Client: The target is nuclear transport factor 2 from Ciliophora: MADFNSVGLQFVQYYYNQFQVNRAELTNLFTDQSMLSFEGEHFRGTQQIIQKFQSLGMQKISHQIVTHDVQPSSTPGGIIIFVTGLLKMDEDAPMKFTQVFHLNQTPSGSYYVHNTVFRLNLG

The starting minibinder is: GEDEAEDKARRFLEKILGVKDEDDFEVKVTKIKEERDGDTYNIKFYVEVKDKDSGRIMRYYIYVKVYFDVDEGKVKMEPSMRRAR

This is the structural model for those sequences.
């Protein structure tokens, strides 16, 4: 039985690290059926999602995980991850954010992002 | 000046959201008020970001704090952001 808590934390640590140091590598985590919501805008499929990530520019972007919650989803092998954290761009003050991931597994057991929803916690 | 604070607010929002007031988006910035607290000015902007394709509008307040930084000997502008309804 997989430890979904450990899997979820390791995934988001990997995800945010790659977002910072090698954003293009995140292409491998999405499919044509994946969907990102970013501040209410929707992006479908790997191409649109990666294009959105690149639109955030070449600034230093870092994510600090403050809390995380992980649950098995209703899909076999699926995992829901809820993250609250701090987003920092360049030398600007950190901003609070919330992000949700729904990971699914391929038949070979690899995880990928089926859904992710990102919101700044702006009050 | 006021034009500098408005430009700062616009650029901050465009950077955070990954949008630009060009092809796909229209970004409209309106000054709402300005308050002085000693040598510090706090300027509040209302900002609308319109997705030109869908017509959807996202709304934010951008606050720009303007003060003199004694250590650097420069005027500083520190933006922050909140959601508008």
């Amino acid at each position: 039985m997989a430890d979904f808590n450990s899997v979820g934390l390791q995934f988001v640590q990997y995800y945010y690290n790659q977002f910072q140091v090698n954003r293009a590598e995140l292409t491998n985590l999405f499919t044509d059926q994946s969907m990102l919501s970013f501040e209410g805008e929707h992006f479908r499929g790997t191409q649109q999602i990666i294009q959105k990530f690149q639109s955030l520019g070449m600034q230093k972007i870092s994510h600090q995980i403050v809390t995380h919650d992980v649950q098995p989803s209703s899909t076999p092998g699926g995992i829901i991850i809820f993250v609250t954290g701090l987003l920092k761009m360049d030398e600007d003050a950190p901003m609070k954010f919330t992000q949700v991931f729904h990971l699914n597994q391929t038949p070979s057991g690899s995880y990928y992002v089926h859904n992710t929803v990102f919101r700044l916690n702006l009050g | 000046g006021e034009d500098e604070a408005e430009d700062k607010a616009r650029r901050f929002l465009e950077k955070i959201l990954g949008v630009k007031d060009e092809d796909d988006f229209e970004v409209k910035v309106t000054k709402i008020k300005e308050e002085r607290d000693g040598d510090t000015y706090n300027i509040k902007f209302y900002v609308e970001v319109k997705d030109k394709d869908s017509g959807r509008i996202m709304r934010y307040y951008i606050y720009v704090k303007v003060y003199f930084d004694v250590d650097e000997g420069k005027v500083k502008m520190e933006p922050s952001m909140r959601r508008a309804r």

Consultant: Every structure and binding outcome here comes from computation, not measurement.

Client: What does Leu17Val do? The binder's Leu17, in helix 1, packs against target Glu39 and hydrogen-bonds through its backbone to target Lys52.

Consultant: Predicted affinity decreases, and no reliable binding arrangement emerges. Valine is shorter and branches next to the backbone, which may suit this helical site poorly.

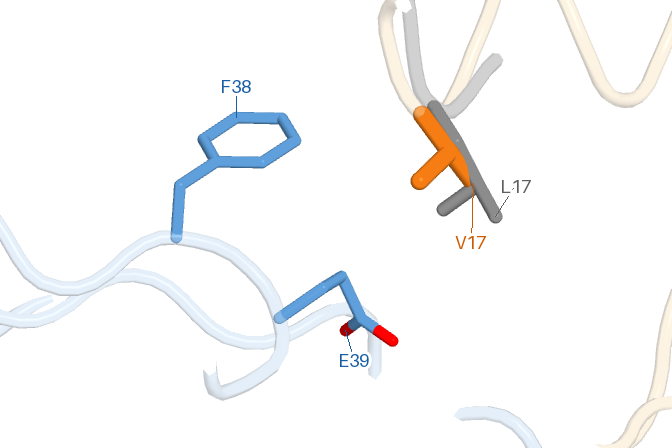
Leu17Val near target Phe38 and Glu39, with the old side chain gray, the new one orange and target residues blue. Dashes in these pictures mark polar contacts in a single prediction; the text goes by what most predictions agree on, which may be fewer bonds.

Client: And Arg83Lys? Binder Arg83, on strand 4, forms a salt bridge with target Glu39, hydrogen-bonds to the backbones of Leu120 and Leu122, and packs against Leu122, near the like-charged Arg119.

Consultant: It underperforms in silico, with its placement uncertain. Lysine keeps the charge, so arginine's reach and broad hydrogen-bonding tip probably matter.

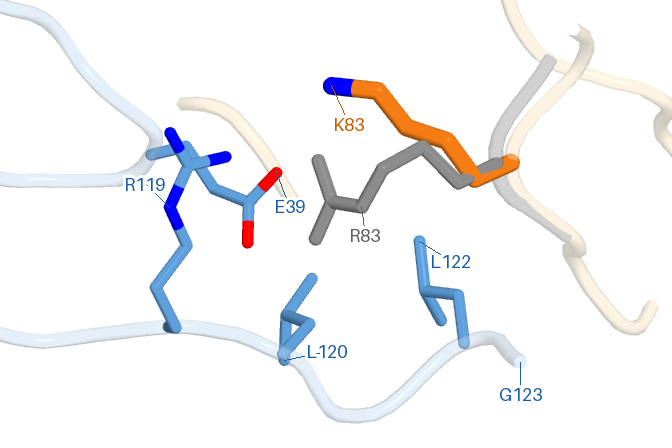
Arg83Lys with target Glu39, Arg119, Leu120, Leu122 and Gly123.

Client: What about Asp51Tyr? Binder Asp51, on strand 2, sits near another negative charge, target Glu41.

Consultant: Predicted affinity is essentially unchanged, so the substitution is not kept. Tyrosine packs against and hydrogen-bonds to Glu41, and binder Met58 gains contact with Glu39. The contacts don't explain why this brings no benefit.

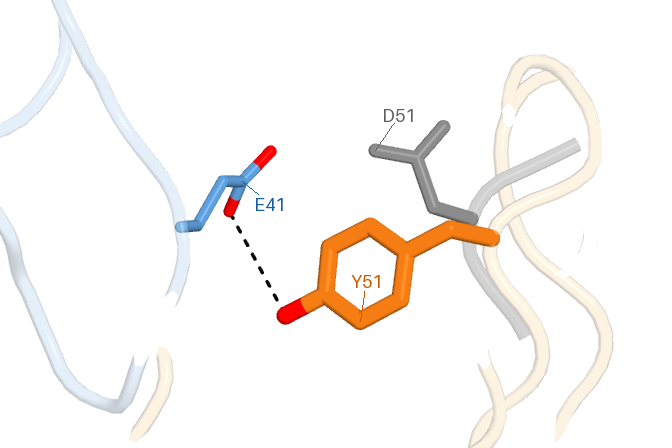
Asp51Tyr beside target Glu41.

Client: How does Leu17Thr fare, replacing the leucine against target Glu39?

Consultant: It is less likely to bind, by the model, which cannot place it reliably. Threonine shares valine's short, branched shape and adds polarity, so it may fit poorly too.

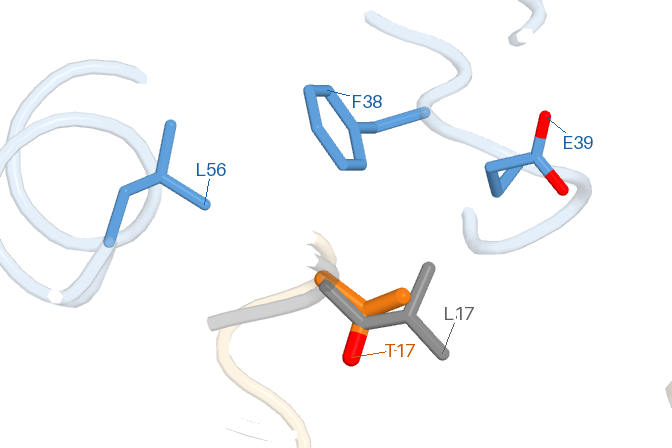
Leu17Thr with target Phe38, Glu39 and Leu56.

Client: And Leu17Phe, putting a ring at that same contact?

Consultant: This is predicted to weaken binding, again without a dependable complex. Smaller and larger replacements both lose, suggesting that leucine's particular shape matters.

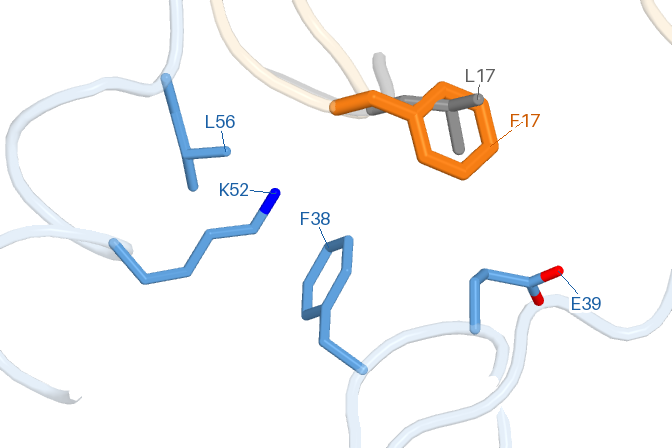
Leu17Phe with target Phe38, Glu39, Lys52 and Leu56.

Client: What happens with Arg82Ser? Binder Arg82, on strand 4, only grazes target Leu122.

Consultant: It performs about equally in silico, and the working design remains the starting sequence. Serine also just brushes Leu122, while binder Phe25 gains packing against Glu41. Arginine's side chain seems dispensable here.

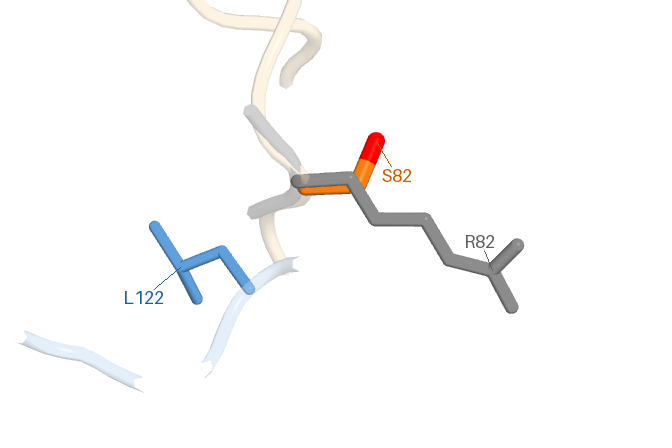
Arg82Ser beside target Leu122.

Client: What of Asp51Glu/Arg83Ser, changing both the acid near target Glu41 and the arginine paired with Glu39?

Consultant: Predicted affinity decreases, and the complex is uncertain. Glutamate retains the negative charge and serine cannot form the salt bridge, but their effects can't be separated.

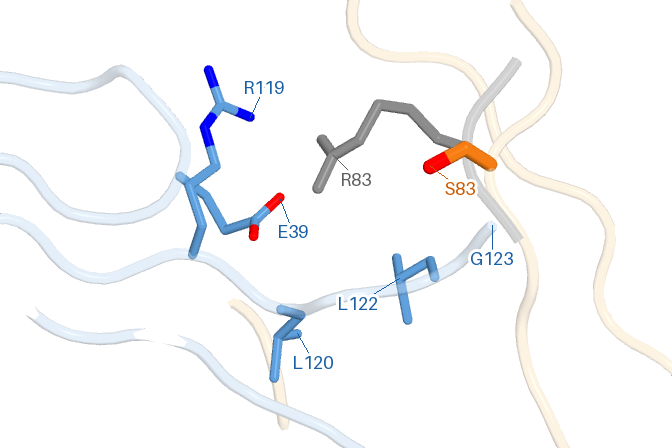
Arg83Ser with target Glu39, Arg119, Leu120, Leu122 and Gly123.

Client: And Ile16Gln/Arg83Pro? Binder Ile16, in helix 1, rests against target Met89 and Met95, while Arg83 holds Glu39, Leu120 and Leu122.

Consultant: The pair underperforms badly in silico, yielding no trustworthy arrangement. Glutamine brings polarity to a greasy patch, while proline removes both the charge and a backbone hydrogen-bond donor. Either or both could be responsible.

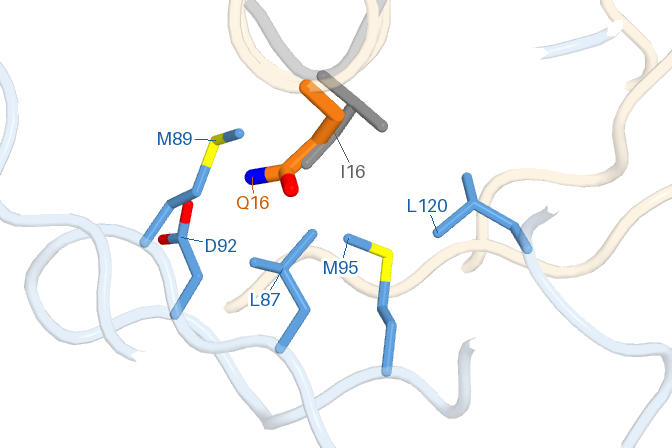
Ile16Gln with target Leu87, Met89, Asp92, Met95 and Leu120.

Client: What does Ile16Trp do against those same methionines?

Consultant: Predicted affinity increases, and Trp16 enters the working design. It keeps both methionine contacts, extends to target Leu87, Lys88, Asp92 and Leu120, and hydrogen-bonds to Asp92. The large ring probably fills this hydrophobic patch better, with its NH suiting the acidic rim.

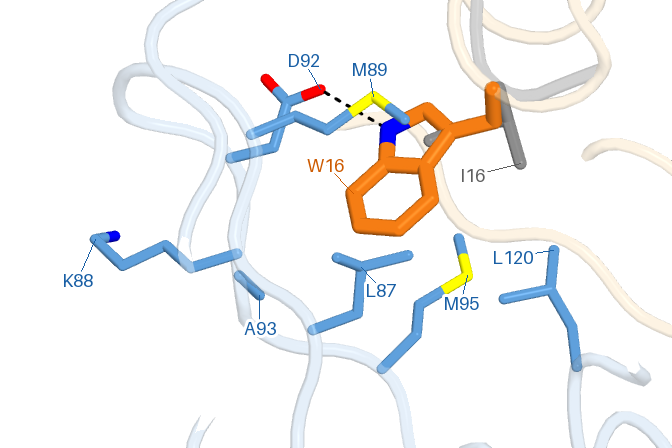
Ile16Trp with target Leu87, Lys88, Met89, Asp92, Ala93, Met95 and Leu120.

Client: How about Asp51Leu? In the working design, Asp51 touches target Glu41 despite their like charges.

Consultant: It is much less likely to bind, by the model, and is dropped. Leucine still packs against Glu41, but the binder loses Trp16's contact with Lys88, Met58's with Glu41, and Gly18's backbone hydrogen bond to Ser55. Removing the charge is apparently insufficient, perhaps because leucine crowds the carboxylate without hydrogen-bonding to it.

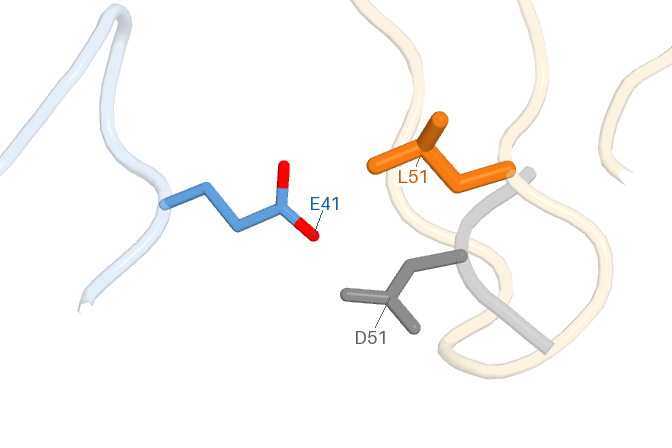
Asp51Leu beside target Glu41.

Client: And Arg56Phe? Binder Arg56, on strand 3, packs against target Gly40 and forms a salt bridge with Glu41, close to the positive Arg119.

Consultant: It outperforms the working design in silico and is carried forward. Phenylalanine lies against Gly40 and Glu41, though binder Met58 loses contact with Glu41. Flat packing over the glycine and relief of repulsion from Arg119 plausibly outweigh the lost salt bridge.

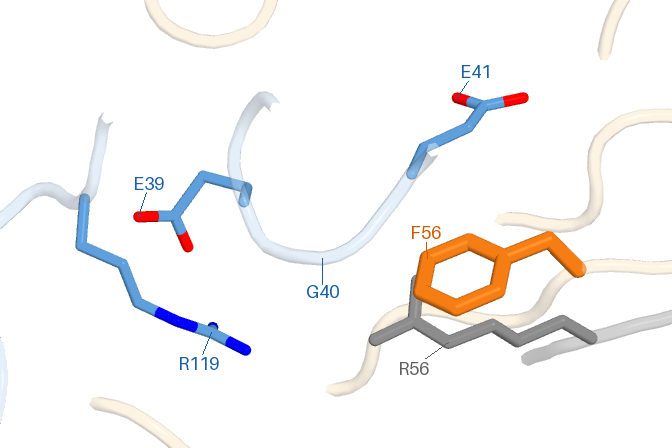
Arg56Phe with target Glu39, Gly40, Glu41 and Arg119.

Client: What about Phe25Tyr/Asp51Asn? Binder Phe25, on strand 1, hardly reaches target Glu41, while Asp51 still lies against it.

Consultant: Together they are predicted to strengthen binding, and both join the working design. Each new residue hydrogen-bonds to Glu41, and Tyr25 also packs against it. Neutral donors probably suit that carboxylate better than a neighboring acid does, though neither substitution can be credited alone.

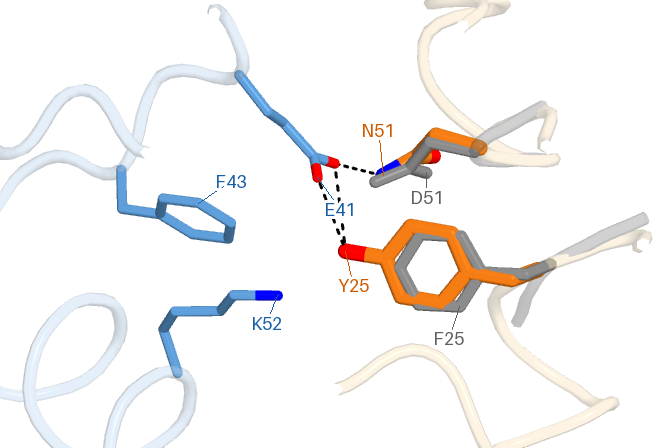
Phe25Tyr/Asp51Asn with target Glu41, Phe43 and Lys52.

Client: How does Leu17Phe fare in this background, where Leu17's contact is its backbone hydrogen bond to target Lys52?

Consultant: Predicted affinity decreases sharply. Phenylalanine keeps that bond and packs against Glu39 and Leu120, while binder Lys15 gains contacts with Gly57 and Met89. However, Trp16 loses target Lys88, Met81 loses Met95, and Gly18 loses its backbone bond to Lys52. The ring may nudge the binder out of its favored seating.

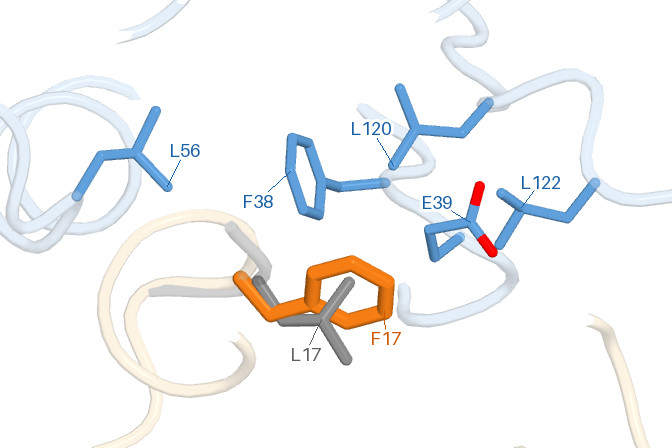
Leu17Phe with target Phe38, Glu39, Leu56, Leu120 and Leu122.

Client: And Arg82Pro? Arg82 makes only glancing contact with target Leu122 and Gly123.

Consultant: The model finds it far less likely to bind and gives no reliable placement. Since serine is tolerated in the starting design, proline probably disturbs the strand that presents Met81 and Arg83.

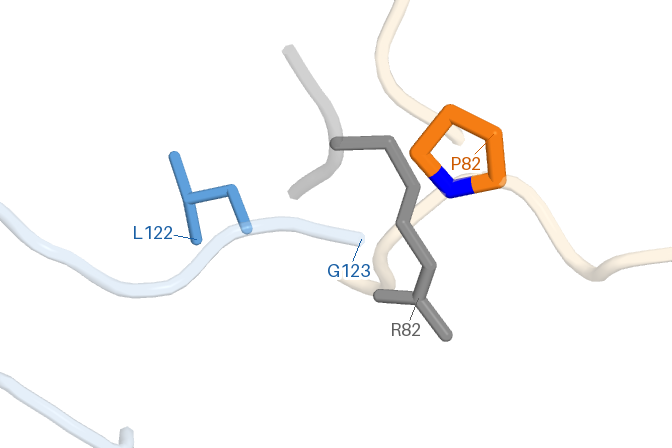
Arg82Pro laid onto the earlier design's pose, with target Leu122 and Gly123.

Client: What does Met81Arg do? Binder Met81, on strand 4, nestles against target Met95 and Leu122.

Consultant: It is predicted to weaken binding greatly, leaving no credible complex. Placing a charge between those hydrophobic side chains is likely costly.

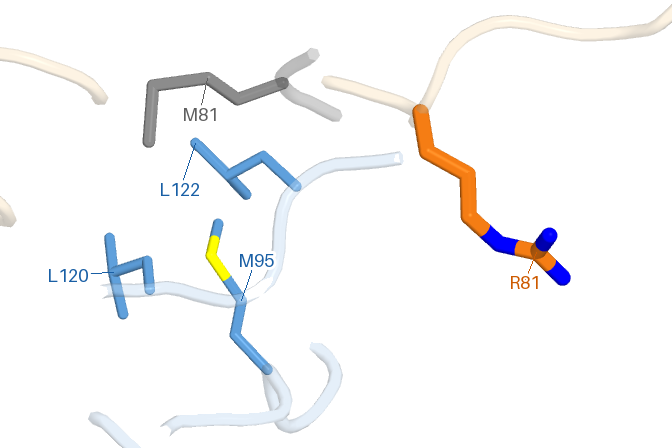
Met81Arg laid onto the earlier design's pose, with target Met95, Leu120 and Leu122.

Client: And Lys15Asn/Phe56Trp? Binder Lys15, in helix 1, touches target Gln59 and forms salt bridges with Asp90 and Asp92, while Phe56 covers Gly40 and Glu41.

Consultant: The combination underperforms in silico and is not kept. Asparagine hydrogen-bonds to Asp90 and, backbone to backbone, to Gly57, while tryptophan touches the same residues as phenylalanine. Losing the salt bridges is a plausible cause, but the larger ring may contribute.

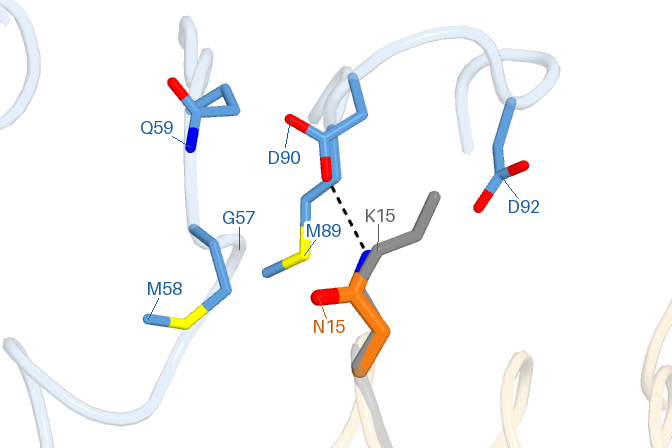
Lys15Asn with target Gly57, Met58, Gln59, Met89, Asp90 and Asp92.

Client: Which design is best overall?

Consultant: The one carrying Ile16Trp/Phe25Tyr/Asp51Asn/Arg56Phe, which far outperforms the start in silico and has a confidently predicted interface: GEDEAEDKARRFLEKWLGVKDEDDYEVKVTKIKEERDGDTYNIKFYVEVKNKDSGFIMRYYIYVKVYFDVDEGKVKMEPSMRRAR

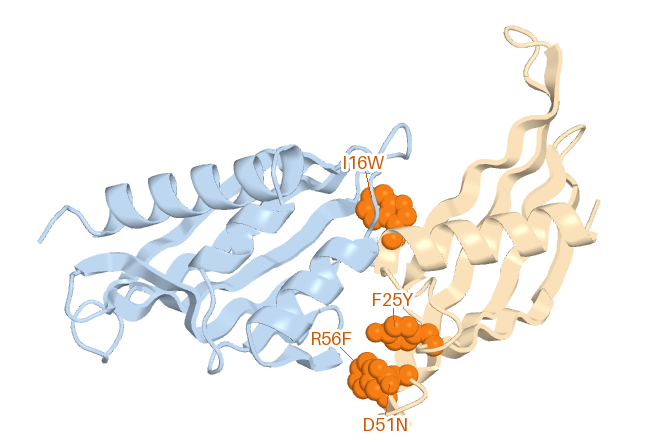
The whole final complex, with the target pale blue, the binder pale orange and side chains that differ from the start as orange spheres.

Client: What does this target want from a binder?

Consultant: The predictions favor hydrophobic packing bordered by matched polar groups. Tryptophan at binder position 16 covers the target patch around Leu87, Met89, Met95 and Leu120, with Phe12 and Met81 also meeting Met95. Leucine is preferred at 17, where its backbone and Gly18's engage target Lys52.

Around target Gly40 and Glu41, they favor phenylalanine at 56 and the neutral donors Tyr25 and Asn51 as a pair. Binder Arg83 and Tyr60 engage Glu39 and Leu122, and the favored design retains Lys15 opposite Asp90 and Asp92.

They disfavor valine, threonine or phenylalanine at 17, leucine at 51, arginine at 81, proline at 82, and replacing Arg83, even with lysine.